Engineer: A loop glutamate, with valines and leucines on the strands nearby, stands out in this site on small nuclear ribonucleoprotein F. The binder is an antibody Fv, numbered sequentially along each chain.

Target: MWLFPFLNGLTGKPVMVKLKWGMEYKGYLVSVDGYMNMQLANTEEYVDGALAGHLGEVLIRCNNVLYIRGVEEEEEDGEMRE

Starting design: VH: QVQLKQSDAELVKPGASVKISCKASGYDFTDFFIHWVKQKPEQGLDWIGYIIPGNGVTKYNEKFKDKVTLTADKSSSTASMHLNSLTSEDSAVYFCKRTYAGEEYWGQGTTLTVSS VL: DILMTQSHKFMSTSVGDRVSITCKASQDVSLGLAWYQQKPGRSPKVLIYSASRRHTGVPDRFTGSGSGTDFTLTISNVQSEDLTDYFCQQSYGLTRTFGVGTKLELK

Backbone model:
Amino acid sequence: MWLFPFLNGLTGKPVMVKLKWGMEYKGYLVSVDGYMNMQLANTEEYVDGALAGHLGEVLIRCNNVLYIRGVEEEEEDGEMRE
Amino acid sequence: QVQLKQSDAELVKPGASVKISCKASGYDFTDFFIHWVKQKPEQGLDWIGYIIPGNGVTKYNEKFKDKVTLTADKSSSTASMHLNSLTSEDSAVYFCKRTYAGEEYWGQGTTLTVSS
Amino acid sequence: DILMTQSHKFMSTSVGDRVSITCKASQDVSLGLAWYQQKPGRSPKVLIYSASRRHTGVPDRFTGSGSGTDFTLTISNVQSEDLTDYFCQQSYGLTRTFGVGTKLELK
Repeated sequence: MWLFPFLNGLTGKPVMVKLKWGMEYKGYLVSVDGYMNMQLANTEEYVDGALAGHLGEVLIRCNNVLYIRGVEEEEEDGEMRE
Repeated sequence: QVQLKQSDAELVKPGASVKISCKASGYDFTDFFIHWVKQKPEQGLDWIGYIIPGNGVTKYNEKFKDKVTLTADKSSSTASMHLNSLTSEDSAVYFCKRTYAGEEYWGQGTTLTVSS
Repeated sequence: DILMTQSHKFMSTSVGDRVSITCKASQDVSLGLAWYQQKPGRSPKVLIYSASRRHTGVPDRFTGSGSGTDFTLTISNVQSEDLTDYFCQQSYGLTRTFGVGTKLELK
């Protein structure tokens, strides 16, 4: 299965992208080009699992990606406690 | 070096339409968002919206959605903002800006004057 | 919409002083906060993004702090060229909202 159809299926959805240097980006995948480069919106930067920054709009070059996965949005307010 | 060069100041009559352009250079135009911002004299800044030049997707501030149309032409590396049905409330300086990972480059601004 | 409130339209200071400009968001914006400087007749210039990160070329005397709803821009050792307008902007999500600005003036 080609990676491009998988990435196109994630367009408009939250993703987690791990870079080869260990940084992780969580954001909405808004564009994928023919070289598998990805544009994210509302991007948060995580270092060692901790929120380190809010970068907004970013471009991630395919050659810097260790992996990418979809992220299911989790509802916390209705299930936290009573 | 990243540059955003905007079109010249415009003087237009109420009811007309105008197109303000923003030509990008020094980078791959399709890799970054272009945002548009309005500033009236001695007032704050109003965010108008953005366009993603790579795929043409837009997001508008609801305040401007019936006033503004954003477009991007990849072949000329030019983002454009079309304003319709102009009134004196549209007189302002309009900026384009490129945003990437928190870093920004701004155009020089285009002054629009709507006068009878 | 997320409202950004800068409580002081004007603040007076002297060259060499330390001044803090505040900004409050109407809801949690996490680290999605930027600070801008604007001189008369010029385009805005981003000083701080991600609440505390300096943009390239911004002097160390500019410091951003805060998260969530309460944010501060601190200017240490104020210079004469710093006596101008400052705006905050939230960048959480897909939309943007600016504060109305704070003008820093000579005392």

Analyst: That is the target's Glu57. At the start it forms a salt bridge with light Arg96, lies against heavy Phe33 and makes a backbone hydrogen bond with heavy Ala101. All structures and binding effects here come from prediction, not measurement. Each trial is compared with the reference, the best design so far.

Engineer: Is light L31H/G32N predicted to strengthen or weaken binding?

Analyst: To weaken it greatly. Light Leu31 rests on the target's Leu51 and Gly53, and light Gly32 just grazes its His54. The variant has no reliable pose, so its contacts are unknown. Crowding where the glycine sat is possible, but this trial cannot separate the replacements.

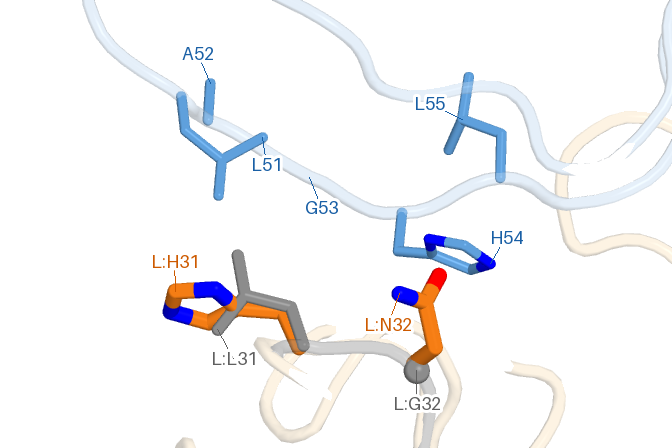
Light L31H/G32N overlaid on the earlier pose near target Leu51 to Leu55, with old side chains gray, new ones orange and target residues blue. Here and below, any dashes link polar atoms that lie close in one sampled model; the text counts only contacts that most of the models share.

Engineer: Evaluate the effect of heavy I52V/light S50Y on affinity.

Analyst: Predicted affinity falls sharply. In the reference, heavy Ile52 touches the target's Val30, while light Ser50 sits against its His54 and hydrogen-bonds to that backbone. Again no dependable pose emerges. Tyrosine may be too bulky for the serine's place, though either replacement could be responsible.

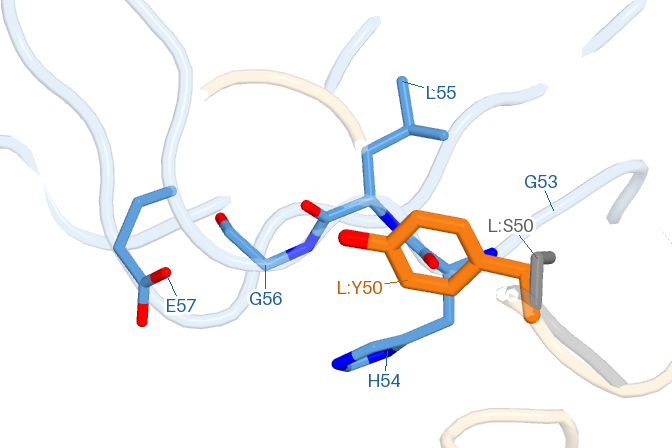
Light S50Y overlaid on the earlier pose beside target Gly53 to Glu57.

Engineer: Characterise the effect of light S50A alone.

Analyst: Strongly unfavourable in the prediction, with no trustworthy pose. Alanine adds no bulk, but it lacks the hydroxyl. I infer that the hydrogen bond to the target's His54 backbone matters, and that tyrosine's distant hydroxyl could not supply it either.

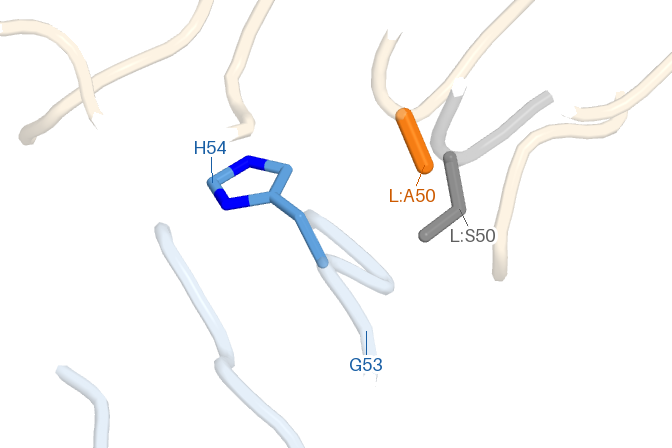
Light S50A beside target Gly53 and His54.

Engineer: Does heavy F33H/light S30G leave the target bound more firmly?

Analyst: No, it is predicted to bind far less firmly. Heavy Phe33 covers the target's Val30, Ala41 and Glu57, whereas light Ser30 only brushes its Glu44 and Leu51. A polar histidine may suit that largely nonpolar patch poorly, but with paired replacements and no settled pose, that remains a guess.

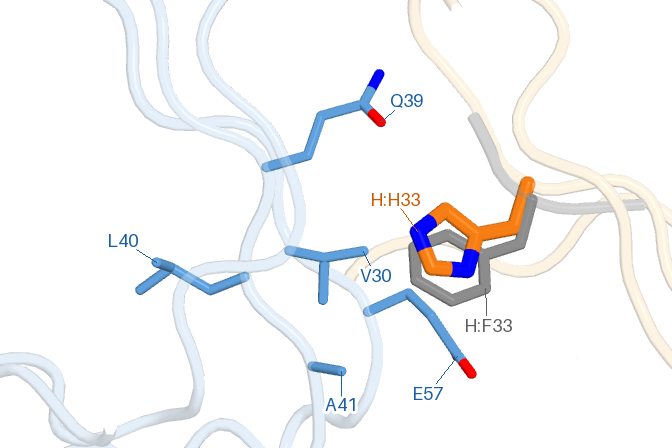
Heavy F33H near target Val30, Ala41 and Glu57.

Engineer: Is heavy Y100N/light S91T likely to hurt the interaction?

Analyst: No, it is predicted to help, and this becomes the reference. Heavy Asn100 keeps the tyrosine's hydrogen bond to the target's Leu59 backbone but gives up its packing on Val58 and Leu59. Light Thr91 loses the serine's backbone bond to target His54. In return, heavy Phe32 meets target Leu59, heavy Thr99 hydrogen-bonds to Glu57, and light Tyr49 reaches Leu55. The gain may come from this resettling, and neither replacement can claim it alone.

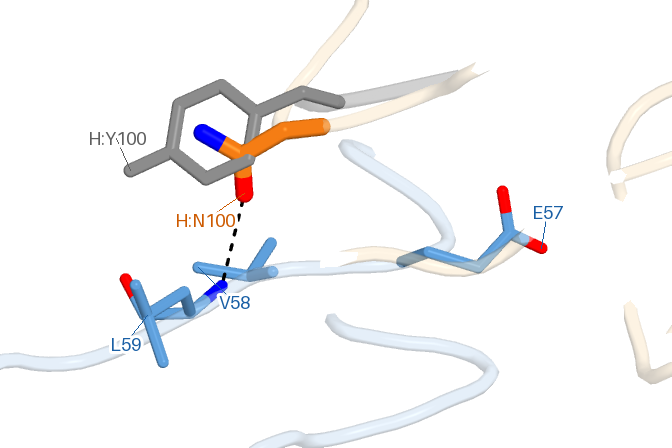
Heavy Y100N beside target Glu57, Val58 and Leu59.

Engineer: Does light Y92K strengthen or weaken predicted binding?

Analyst: Neither, it stays about the same. Light Tyr92 leans on the target's His54, while lysine forms a salt bridge with Glu44 and a backbone bond with Asn42. Heavy-chain contacts grow, but light Tyr49 leaves target Leu55. The new charge pair may only repay the lost packing. Tyrosine stays.

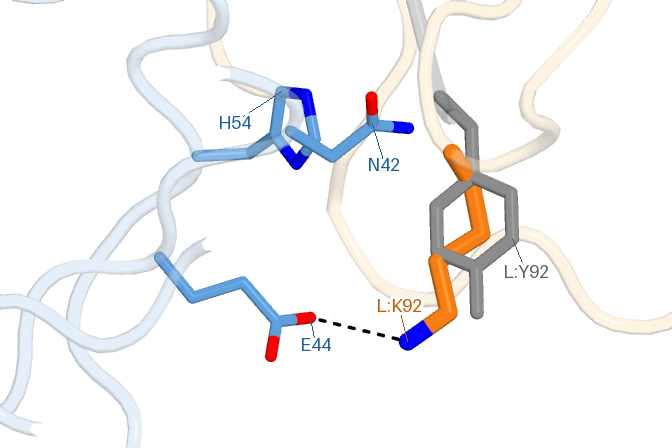
Light Y92K near target Asn42, Glu44 and His54.

Engineer: What does heavy I52V by itself do to affinity?

Analyst: Predicted affinity increases, making this the reference. Valine is a carbon smaller and still touches the target's Val30. Heavy Phe33 now reaches target Leu40, and light Thr91 makes a backbone bond to His54, although light Tyr92 slips off that histidine. The smaller side chain may allow closer seating. This also points to light S50Y as the trouble in the earlier pair, though the background differs.

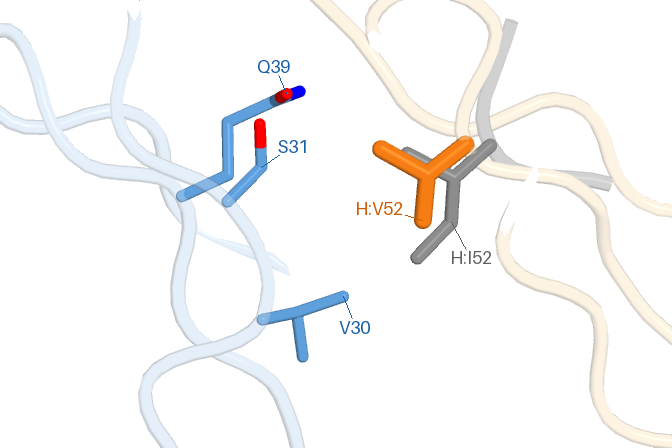
Heavy I52V near target Val30, Ser31 and Gln39.

Engineer: How would you characterise heavy Y50Q?

Analyst: Unfavourable: modelled binding suffers. Heavy Tyr50 only skims the target's Val30 and Ala41, and glutamine adds a hydrogen bond to Glu57. Heavy Asp28 also pairs with target Arg61, and heavy Phe33 gains packing. However, heavy Asp31 loses its backbone bond to target Gln39, and both it and heavy Phe32 come off Leu59. The tyrosine may help position that loop.

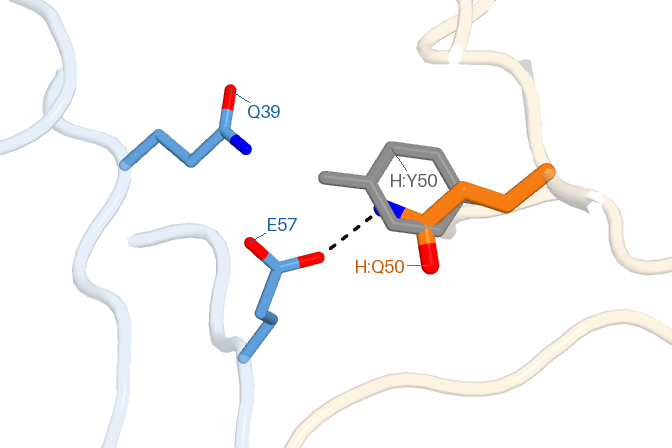
Heavy Y50Q near target Gln39 and Glu57, with the old binder overlaid on the new pose.

Engineer: I'm curious whether heavy A101M holds the target more firmly.

Analyst: No, about as firmly in the model, so alanine stays. Both make the backbone bond with the target's Glu57. Methionine trades contact with target Leu55 for Val58, and heavy Thr99 loses its bond to Glu57. The extra bulk seems tolerated but unrewarded.

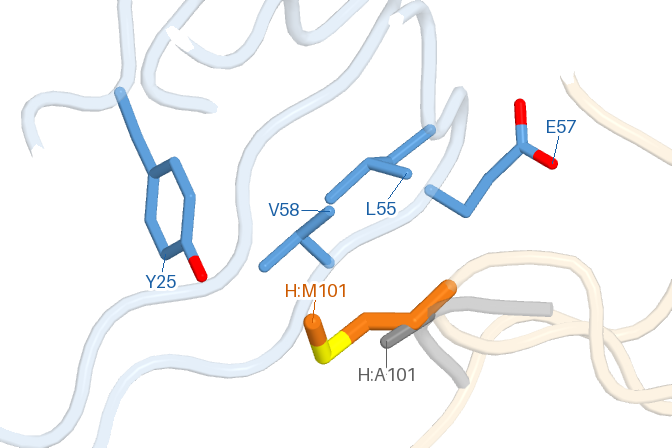
Heavy A101M among target Tyr25, Leu55, Glu57 and Val58.

Engineer: Would light R96Y hurt the interaction?

Analyst: No, it should help according to the prediction, and it becomes the reference. The salt bridge to the target's Glu57 gives way to a tyrosine hydrogen bond, and light Thr91 gains a side-chain bond to target His54. Tyrosine is less flexible and cheaper to strip of water than arginine, which may outweigh the lost charge.

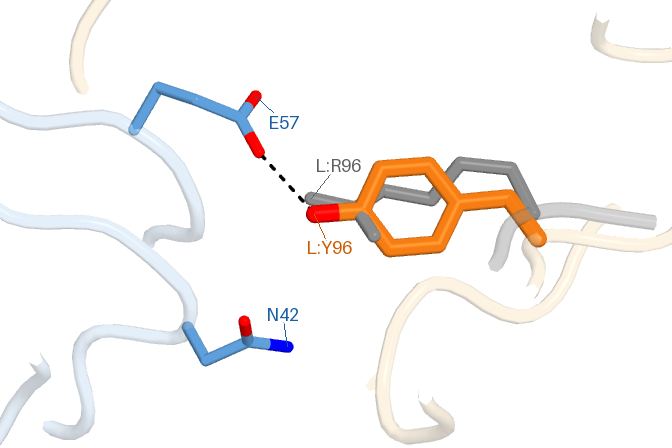
Light R96Y near target Asn42 and Glu57.

Engineer: Is light T91S, back to serine, predicted to strengthen or weaken binding?

Analyst: Neither, and threonine stays. Serine keeps the backbone and side-chain bonds to the target's His54, losing the backbone bond to Asn42. Either small hydroxyl residue seems adequate. That hints that heavy Y100N drove the earlier joint gain, without isolating it.

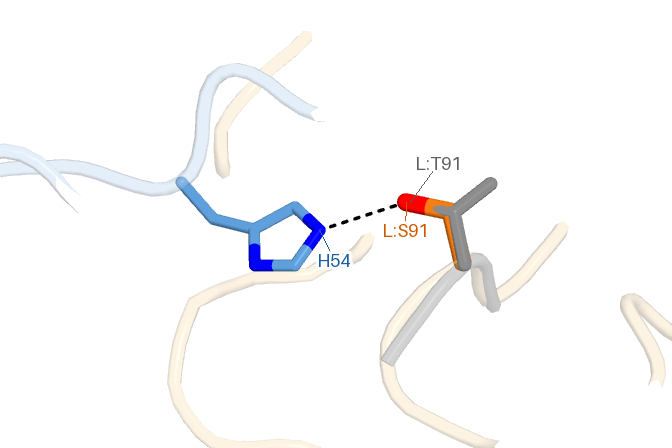
Light T91S beside target His54.

Engineer: Evaluate heavy F32L.

Analyst: There is no discernible effect on computed affinity. Leucine lies against the target's Leu59 as phenylalanine does, and heavy Phe33 picks up target Gln39. Nonpolar contact seems sufficient here, with or without a ring. The reference is unchanged.

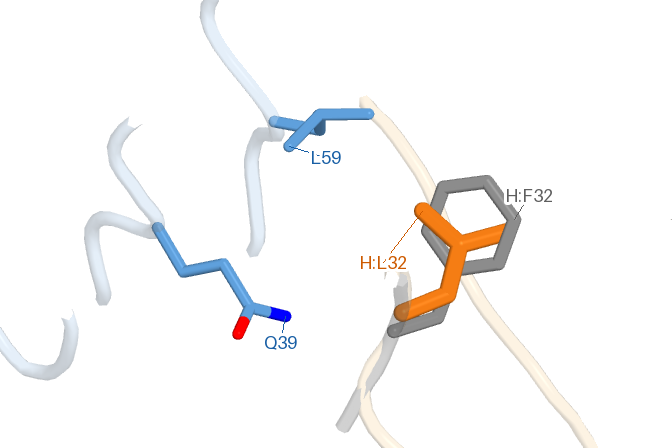
Heavy F32L near target Gln39 and Leu59.

Engineer: Characterise the effect of light Y92F.

Analyst: Neutral: predicted binding is essentially unaltered, so tyrosine remains. In this reference, light Tyr92 bonds to the target's Asn42 through its own backbone, and phenylalanine does likewise. Lysine made that bond too, which may explain this position's tolerance.

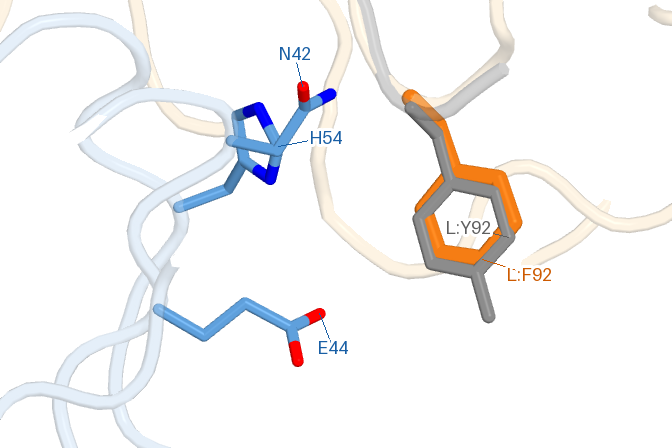
Light Y92F near target Asn42, Glu44 and His54.

Engineer: Does light L31H on its own bind the target more firmly?

Analyst: No, it is predicted to bind just as firmly, and leucine stays. Histidine covers the same target residues, Leu51 and Gly53, while heavy Ala101 loses touch with target Leu55. Suspicion for the first trial therefore shifts to light G32N or the combination, although the reference has changed since.

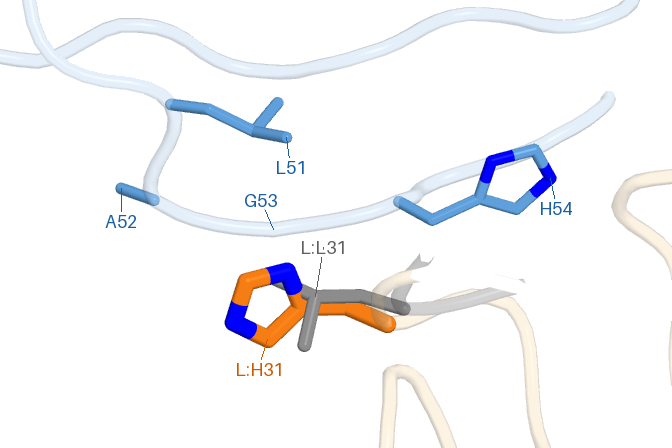
Light L31H beside target Leu51 to His54.

Engineer: Could you tell me whether light Y49D is likely to hurt?

Analyst: Yes, the prediction is that it does, so it is dropped. Light Tyr49, a framework residue, now only grazes the target's Leu55, and aspartate scarcely reaches His54 and Leu55. Light Ser50 gains contact with target Gly53, but light Leu31 loses it, and heavy Phe33 leaves target Leu40. An unpaired charge beside a leucine may be costly, though the local contacts explain little.

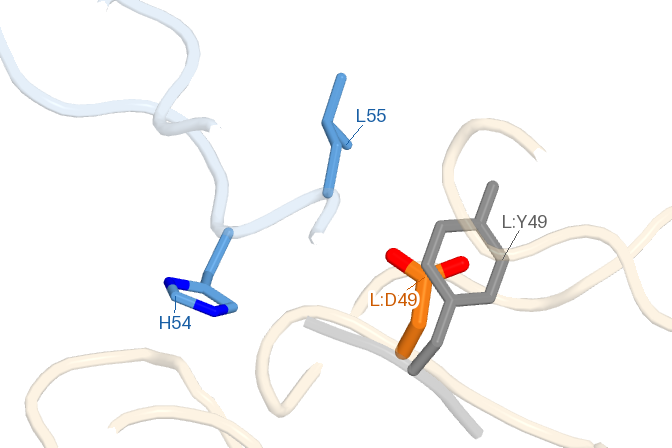
Light Y49D near target His54 and Leu55.

Engineer: Is heavy H35E predicted to strengthen or weaken binding?

Analyst: To weaken it, so histidine stays. Heavy His35 sits against the target's Glu57 and hydrogen-bonds to it. Glutamate puts a like charge there instead, and heavy Thr99 also loses its bond to Glu57. Light Tyr96 gains packing on that residue, but repulsion probably dominates.

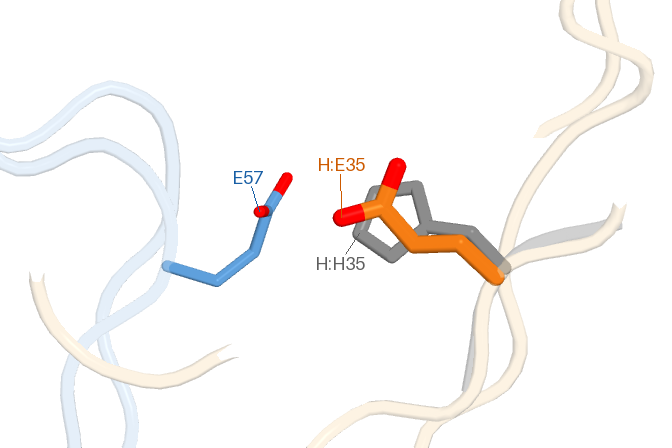
Heavy H35E beside target Glu57.

Engineer: Which design is best overall?

Analyst: The one carrying heavy I52V/Y100N and light S91T/R96Y. It is predicted to bind far better than the start, and its modelled interface is confident.

Its sequence: VH: QVQLKQSDAELVKPGASVKISCKASGYDFTDFFIHWVKQKPEQGLDWIGYIVPGNGVTKYNEKFKDKVTLTADKSSSTASMHLNSLTSEDSAVYFCKRTNAGEEYWGQGTTLTVSS VL: DILMTQSHKFMSTSVGDRVSITCKASQDVSLGLAWYQQKPGRSPKVLIYSASRRHTGVPDRFTGSGSGTDFTLTISNVQSEDLTDYFCQQTYGLTYTFGVGTKLELK

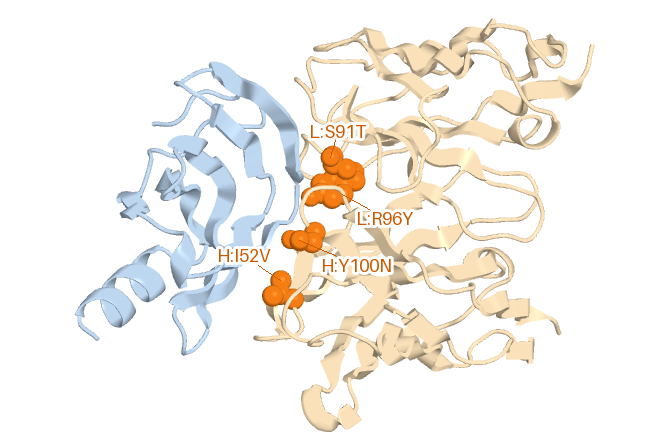
The whole final complex, with the target pale blue, the binder pale orange and side chains that differ from the start as orange spheres.

Engineer: So what does this target want from a binder?

Analyst: The predictions favour neutral hydrogen-bond donors around its Glu57: heavy His35, heavy Thr99 and light Tyr96. Heavy Asn100, Ala101 and Gly102 bond to the target's backbone at Leu59, Glu57 and Leu55. Its His54 suits small hydroxyl residues, specifically serine at light 50 and serine or threonine at light 91.

The target's Val30, Leu40 and Ala41 take the ring of heavy Phe33, with a compact valine favoured at heavy 52, and its Leu59 accepts phenylalanine or leucine at heavy 32. Heavy Asp31 and light Arg53 keep salt bridges to target Arg61 and Glu45, though neither is tested. Light 31, light 92 and heavy 101 tolerate the alternatives tried singly.

The predictions argue against an acid facing the target's Glu57, losing light Ser50, and trading heavy Tyr50 for glutamine or light Tyr49 for aspartate, however light their contacts look. Heavy F33H and light G32N deserve caution, though each fares badly only as part of a pair and is never tried alone.